The nanobody in this tutorial covers a mixed surface of strands, loops and helices on a BFN domain-containing protein from Leptospirillum. Aromatic and aliphatic side chains lie there among polar and charged ones, many of them acidic. Every structure and binding effect described here is inferred by computation, and none has been measured.

The target sequence, which may be one domain of the protein, is: MLEFEVREIIFDGMTKSYILILQDLEKEHTLPIWIGPFEAQSISMGRANQPPERPQTHDLFNALLEHLDVKVLSVVISRVEEGTFYAALHLLSKDSEFSIDARPSDAIAVALRAKAPIFVKEEVLDQMPDAPDFRQLLDHPEESDSPES

The starting nanobody is: EVQLVESGGGLVQPGGSLRLSCAASGRTDGFYFLGWYRQAPGKGRELVAGIRGDGGRTGYADSVKGRFTISRDNAKNTLYLQMNSLRPEDTAVYYCAFLKPFLSSYGGSYYAYWGQGTLVTVSS

Predicted structure:
Amino acid sequence: MLEFEVREIIFDGMTKSYILILQDLEKEHTLPIWIGPFEAQSISMGRANQPPERPQTHDLFNALLEHLDVKVLSVVISRVEEGTFYAALHLLSKDSEFSIDARPSDAIAVALRAKAPIFVKEEVLDQMPDAPDFRQLLDHPEESDSPES
Amino acid sequence: EVQLVESGGGLVQPGGSLRLSCAASGRTDGFYFLGWYRQAPGKGRELVAGIRGDGGRTGYADSVKGRFTISRDNAKNTLYLQMNSLRPEDTAVYYCAFLKPFLSSYGGSYYAYWGQGTLVTVSS
Repeated sequence: MLEFEVREIIFDGMTKSYILILQDLEKEHTLPIWIGPFEAQSISMGRANQPPERPQTHDLFNALLEHLDVKVLSVVISRVEEGTFYAALHLLSKDSEFSIDARPSDAIAVALRAKAPIFVKEEVLDQMPDAPDFRQLLDHPEESDSPES
Repeated sequence: EVQLVESGGGLVQPGGSLRLSCAASGRTDGFYFLGWYRQAPGKGRELVAGIRGDGGRTGYADSVKGRFTISRDNAKNTLYLQMNSLRPEDTAVYYCAFLKPFLSSYGGSYYAYWGQGTLVTVSS
């Protein structure tokens, strides 16, 4: 597995959706994931470590985990099937480790708030080694890398 | 439902030129990115040149800047790569790719459509 970070979130006017740009720590791989505006806003807030005036869905979810003494260990983007990315949210309860299937956007939003690492399995990268490297196309991003406030 | 067919590869001497074509059949609207990749023997596939689906921005690998030009003919649903001043290190199988994003109930995703590749050999 390789560790990744959220590099940026950009708006795609063609699809009217947002692109979550993940990059590994050595900057050898770039993985774009198209997400909705609410997911983009939540990830942007978690990335900035700026809590909203009132907790939103992912803030509430993390608060519940903390109350129950459940630790977020990591997020793993574990497979891709027919262009859809699947993630596992790895958790530690006092008695056991377990994982929950999650959308990459939700798992990442939770991980950012918990300051947990994000990983991508190499078999996902191998199945997507043909994915375009958008680096040159991203050197001039849109004015904002977050959804409107 | 989109099929891509590359053509225009072949054997060429150093300093020569080739024009690669990627003919698309089916619906070509809704693509975010169209590009050319190459894979040399024993190496991974690398991006050579790309153009955004809206026709605005283009990008090139540093190794090909000033020598290669990507272009698109929307009327013919065809993506081109004009390769000039070819060098032996440009020898590779060249692939075109079209990337169509979508949102699903499982989160973000996209389809990548690839052609079968066309071989370019640059040698004396």

Numbering runs sequentially along each chain and follows no antibody scheme. Each variant is made from the best design so far, the incumbent, and compared with it.

## G108V

What happens when a flexible CDR3 glycine takes on a branched side chain, as in G108V? The mutation is predicted to be harmful, and the starting design stays. Neither version docks reliably in the model, so contacts cannot explain the result, although valine generally needs more room than glycine and permits fewer backbone shapes.

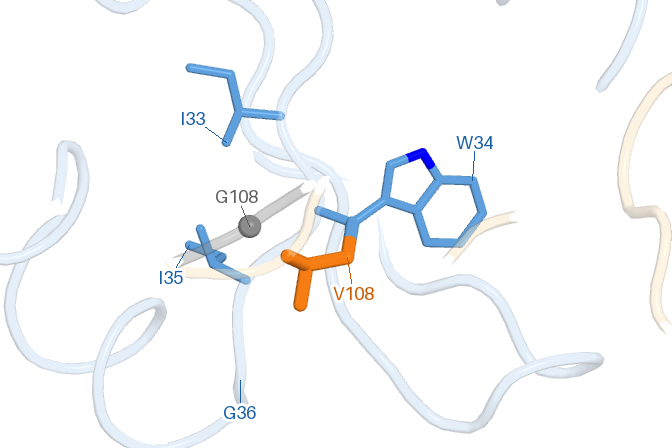
G108V is shown with the old residue in gray, the new side chain in orange and target I33, W34, I35 and G36 in blue. Here and below, any dashes link polar atoms that lie close in one sampled model; the text counts only contacts that most of the models share.

## Y32G

Does it matter if Y32G removes an aromatic ring from CDR1? The change is predicted to be harmless but brings no clear gain, so tyrosine remains. With the binder's placement still uncertain, this says little about the ring's role.

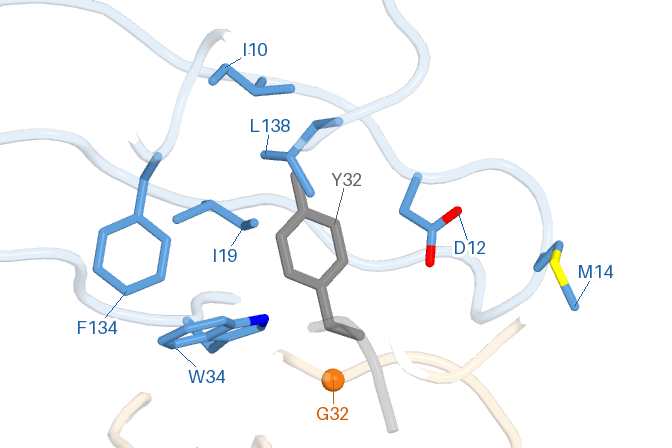
Y32G is shown near target D12, M14, W34 and F134.

## S109Y and Y110V

What if S109Y and Y110V shift a CDR3 tyrosine back one position, leaving valine behind? The pair is expected to hurt and is set aside. There is no dependable binding geometry to show whether the added bulk or the lost ring matters more.

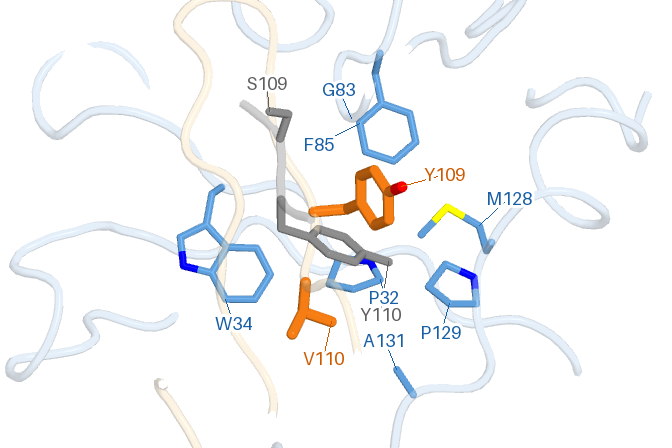
S109Y and Y110V appear with target W34, G83, F85, M128 and P129.

## Y106D and G108V

How does G108V fare alongside Y106D, which trades a nearby CDR3 ring for a negative charge? The combination is predicted to destabilize the complex and is dropped. Docking remains unresolved, and since G108V is unfavorable alone, the aspartate's own effect is unknown.

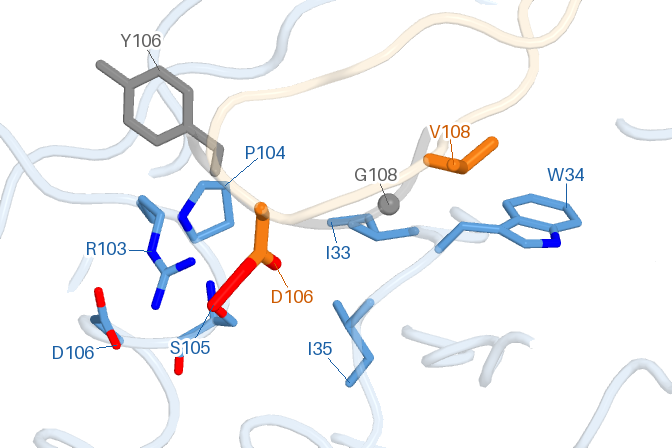
Y106D and G108V are shown near target W34, R103, P104 and S105, with the old binder laid onto the new pose.

## G59Y and S104H

What comes of adding two rings, through G59Y in CDR2 and S104H in CDR3? The modelled interface improves, and this variant becomes the incumbent. The binder now has a well-defined placement, with its Y59 resting against target P132, while its H104 finds no lasting partner. Aromatic faces pair well with proline rings, which makes Y59 a plausible contributor, but the two mutations are not tested apart.

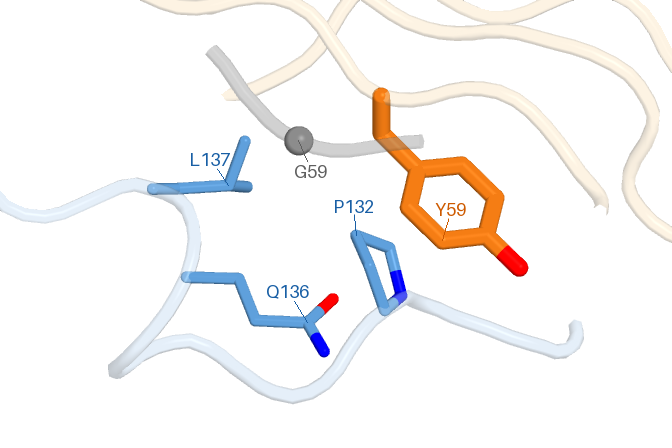
G59Y is shown beside target P132, Q136 and L137.

## L103I and G107H

How does CDR3 respond when L103I moves a side-chain branch and G107H introduces a ring? The modelled interface deteriorates, and neither mutation is kept. In the incumbent, L103 lies against target T15 and W34, and G107 forms a backbone-to-backbone hydrogen bond with target F85. The variant cannot be placed reliably. Such close backbones may leave little space for histidine, though isoleucine could also contribute.

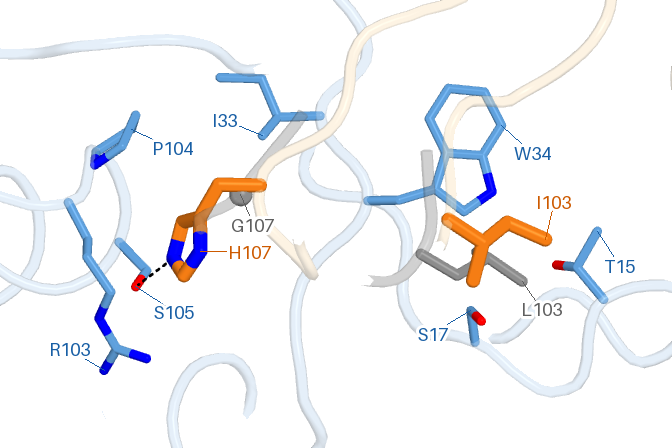
G107H and L103I appear with target T15, I33, W34 and R103.

## R57S and S109E

What if the binder becomes more negative, through R57S in CDR2 and S109E in CDR3? This is expected to hurt greatly, so the incumbent stands. Its R57 runs along target L137, L138 and D139 and hydrogen-bonds to the L138 backbone. Its S109 bonds to the backbone of target P32 and G83 and touches F85. The variant has no settled docking. Losing arginine's reach and putting a charge in a snug site are both possible causes.

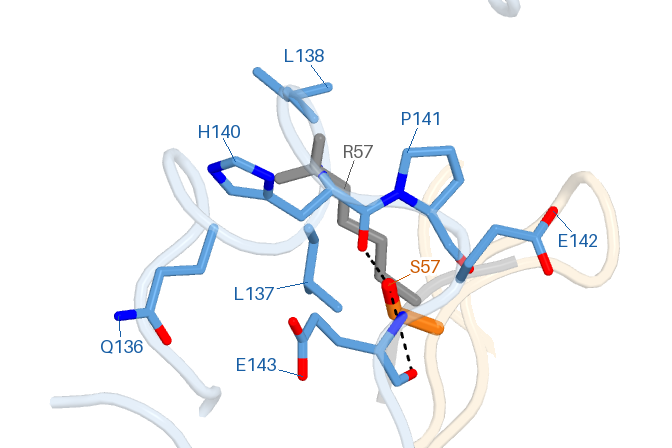
R57S is shown near target Q136, L137, L138 and H140.

## Y32L and G108I

Do aliphatic side chains suit CDR1 and CDR3, as supplied by Y32L and G108I? Together they are predicted to be very harmful and are discarded. Binder Y32 had touched target D12, M14, W34 and F134, and binder G108 had paired its backbone with that of W34. No trustworthy arrangement remains. The earlier single mutations cast more suspicion on position 108, though they were made in a poorly docked design.

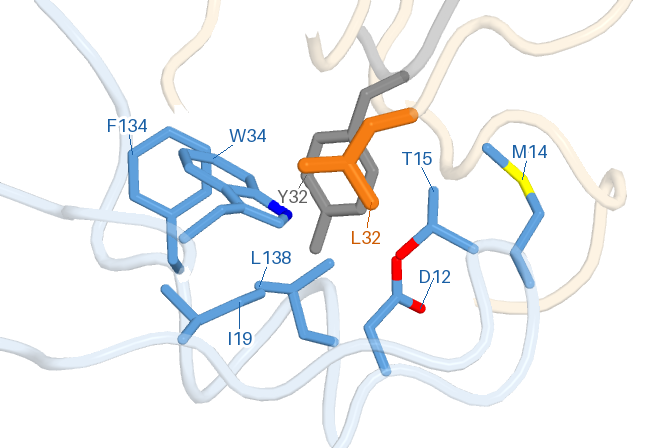
Y32L appears among target D12, M14, W34 and F134.

## S105V and S109D

What follows when S105V and S109D make one CDR3 serine hydrophobic and another acidic? The modelled interface deteriorates sharply, and both serines stay. Binder S105 only grazes target R103, whereas binder S109 sits against target F85 and bonds to the backbone of P32 and G83. The variant's placement is uncertain, but a carboxylate would probably be a poor neighbor for backbone carbonyls and an aromatic ring. Valine's share is unknown.

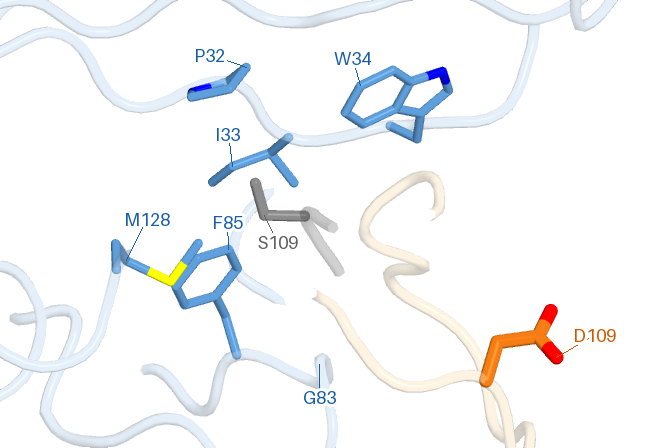
S109D is shown near target P32, G83, F85 and M128, with the variant laid onto the earlier design's pose.

## R57S and L99P

How does R57S in CDR2 behave when paired with L99P near the start of CDR3? The two are predicted to destabilize the complex severely and are not retained. The incumbent uses R57 against target L137 through D139, and L99 against target P129, while the variant lacks a reliable fit. Proline may distort the base of the loop. R57S now appears in two large setbacks, which is suggestive without isolating it.

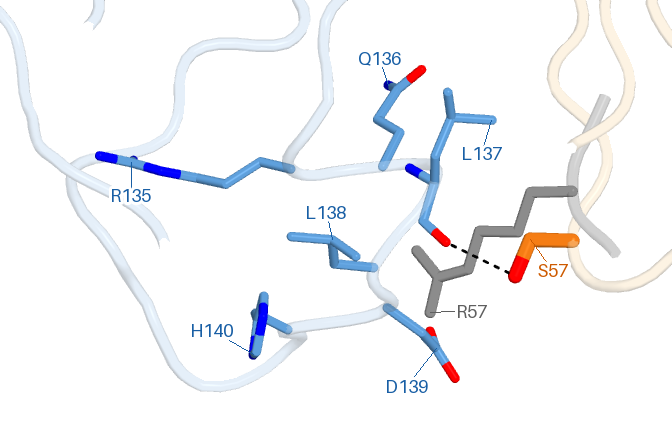
R57S appears with target Q136, L137, L138 and D139.

## S109K

What does a positive charge do in CDR3, with S109K as the only mutation? Lysine is expected to hurt, so serine is kept. The defined arrangement around target P32, G83 and F85 gives way to an uncertain one. Tyrosine, glutamate, aspartate and lysine at this position have all appeared in unfavorable variants, suggesting that size matters more than the sign of the charge.

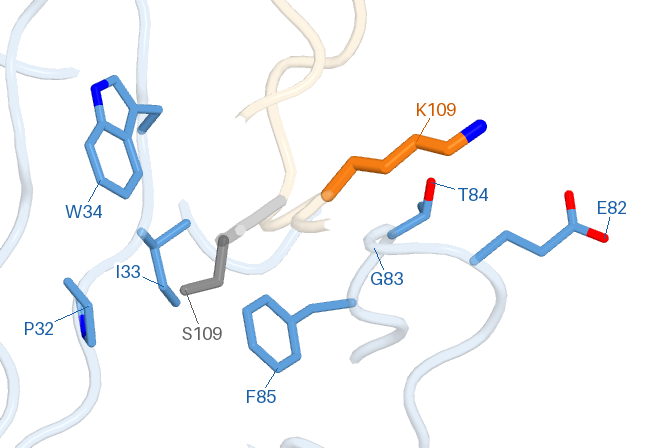
S109K is shown near target P32, E82, G83 and F85, with the variant laid onto the earlier design's pose.

## G50M and F102N

What if G50M adds a hydrophobic side chain to CDR2 while F102N makes a CDR3 position polar? The pair is predicted to stabilize the complex, and both are carried forward. Binder M50 reaches target P132 and L137, where glycine made no persistent contact. Binder N102 hydrogen-bonds to the backbone of target G83, which phenylalanine had only leaned on. Either the new packing or the new bond could account for the gain.

Other contacts shift too. Binder F33 moves from target P132 to F134, binder R52 meets target M14, and binder Y32 leaves target W34 and F134.

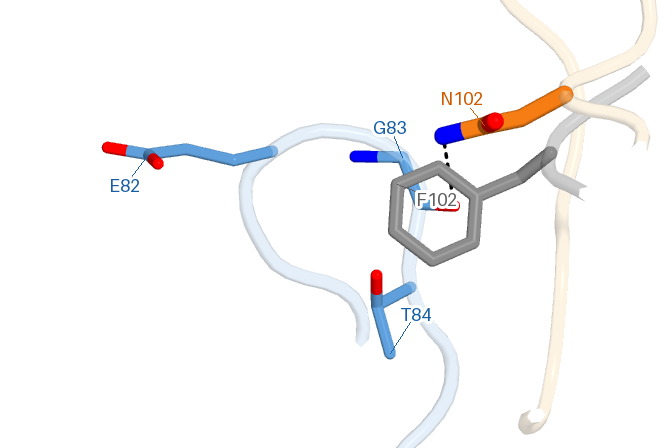
F102N is shown beside target E82, G83 and T84.

## F33W and L103Y

How do larger aromatics fare, with F33W in CDR1 and L103Y in CDR3? They are predicted to be harmful, and the incumbent is unchanged. Binder W33 keeps target F134 but exchanges L137 for W34, while binder Y103 touches the same target T15 and W34 as leucine did. The extra bulk may fit less well, though the contacts do not single out either mutation.

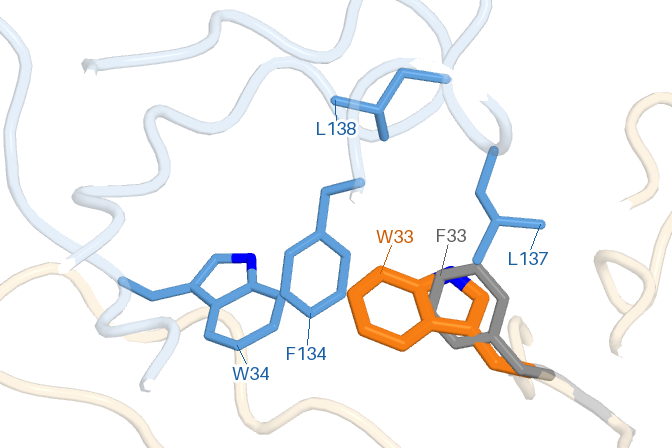
F33W appears with target W34, F134, L137 and L138.

## S109A

What happens when S109A removes just a hydroxyl from CDR3? Alanine is expected to help, giving a new incumbent. It keeps the backbone-to-backbone bond with target G83 and the packing against G83 and F85, gives up serine's additional bond to G83, and gains target M128. A small nonpolar group seems to suit this site, consistent with the results for larger residues.

Elsewhere, binder S105 now touches target T84. Binder R52 and A112 lose contact with target M14 and P129, respectively, and binder R57 loses its bond to target L138.

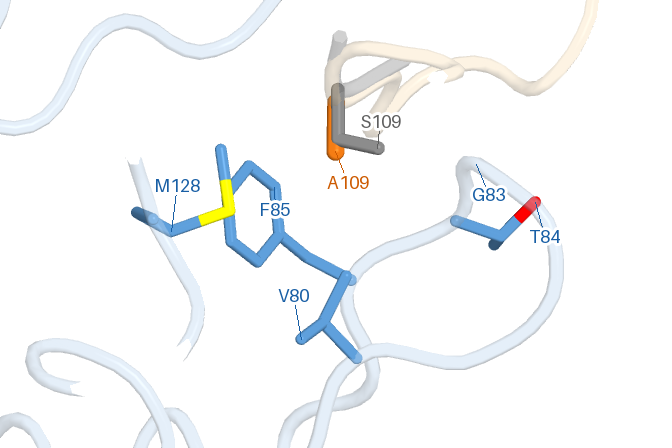
S109A is shown among target V80, G83, F85 and M128.

## L34M and H104S

What is the effect of L34M in CDR1 together with H104S, which restores an original CDR3 serine? The modelled interface deteriorates, so leucine and histidine stay. Neither position has a consistent target contact before or after, leaving no direct explanation. Binder L47 loses its backbone hydrogen bond to target D130, even as binder R52 and A112 regain target M14 and P129. An indirect change in the binder's shape is possible.

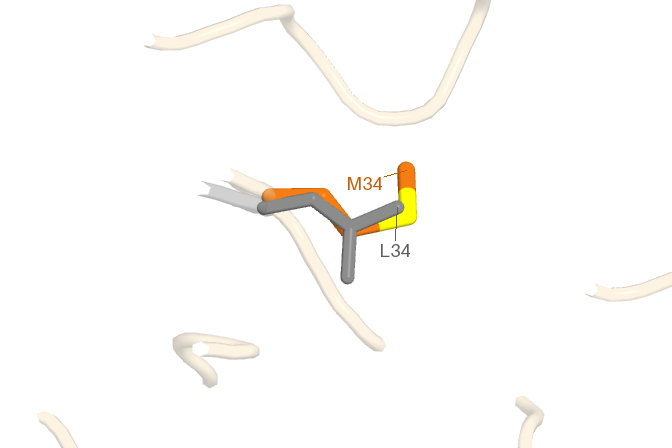
L34M is shown with no target residue close enough to be drawn.

## F33P

How does CDR1 take to a different kind of ring, introduced by F33P? Proline is predicted to destabilize the complex greatly and is rejected. It still touches target F134 and L137, and binder F31 gains target M14. However, binder L47 loses its bond to target D130, and binder Y59 loses target Q136. Proline's smaller surface or constrained backbone may alter how the binder sits. With the tryptophan variant also unfavorable, phenylalanine appears the best fit of the three.

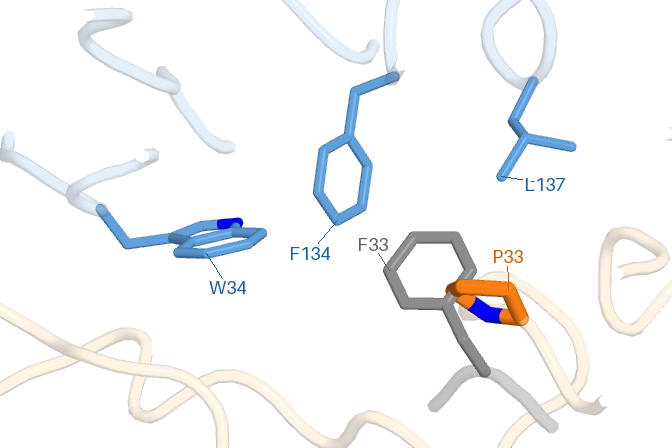
F33P appears beside target W34, F134 and L137.

## P101G

What if P101G loosens CDR3 by replacing proline with glycine? This is expected to hurt, and proline stays. Binder P101 rests against target W34, a contact that glycine does not maintain. Binder N102 and S105 also lose their hold on target T84, and binder A109 separates from target M128. Proline therefore seems both to supply a packing surface and to organize the loop.

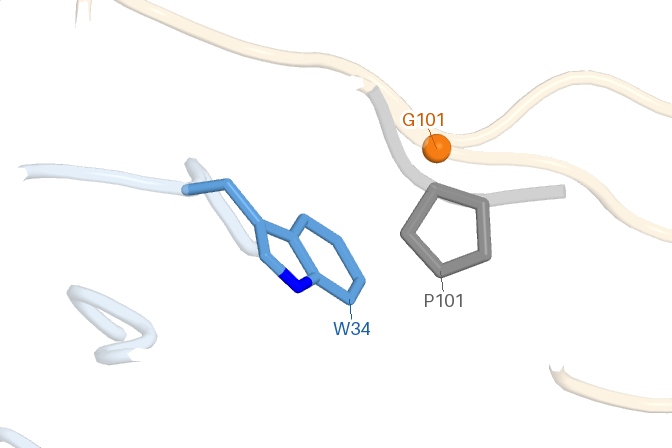
P101G is shown next to target W34.

## Y32S and Y111T

What happens when two tyrosines shrink, through Y32S in CDR1 and Y111T in CDR3? The modelled interface holds about level, and the incumbent is retained. Binder Y32 has no regular partner by now, and serine there merely brushes target M14 and T15. Binder Y111 lies against target E82 and G83 and bonds to the E82 backbone, whereas threonine only skims G83. Those contacts may be dispensable, or offset as binder F33 gains target W34.

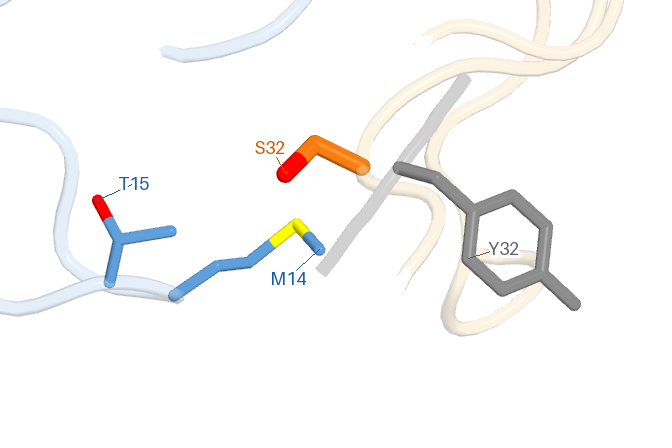
Y32S is shown near target M14 and T15.

## What the predictions favor

The best design carries G50M, G59Y, F102N, S104H and S109A. Its modelled interface is confidently defined and greatly improved over the start.

Its sequence is: EVQLVESGGGLVQPGGSLRLSCAASGRTDGFYFLGWYRQAPGKGRELVAMIRGDGGRTYYADSVKGRFTISRDNAKNTLYLQMNSLRPEDTAVYYCAFLKPNLHSYGGAYYAYWGQGTLVTVSS

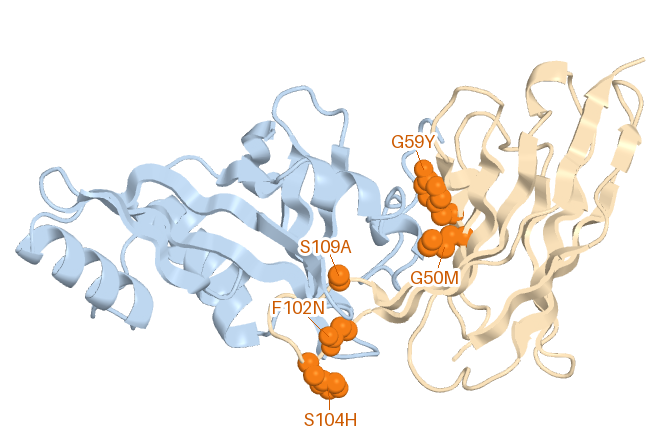
The whole final complex shows the target in pale blue and the binder in pale orange, with side chains that differ from the start as orange spheres.

The predictions favor a CDR3 that brings its backbone directly against the target's. Binder G107, G108 and A109 make such hydrogen bonds across target W34, F85 and G83, and the preferred residues are small: glycines at 107 and 108, and alanine at 109. Around them, binder P101, L103 and Y110 cover target W34, with the proline supported by a single mutation. Binder N102 offers a short polar side chain to target G83 and T84.

A second patch, from target P129 to D139, favors hydrophobic packing with polar contacts alongside. Binder F33, M50 and Y59 together cover target P132, F134 and L137. Binder L99 and the framework residues Y37 and W114 meet target P129, while binder Y37 and L47 hydrogen-bond to target D130. Binder R52 and R57 form salt bridges with target D139. Many of these roles rest on modelled contacts or paired mutations alone.

Binder positions 32 and 111 appear more tolerant. The predictions argue most directly against branched residues at 108, large or charged ones at 109, proline at 33 and glycine at 101, and more tentatively against adding bulk at 107 or shortening R57.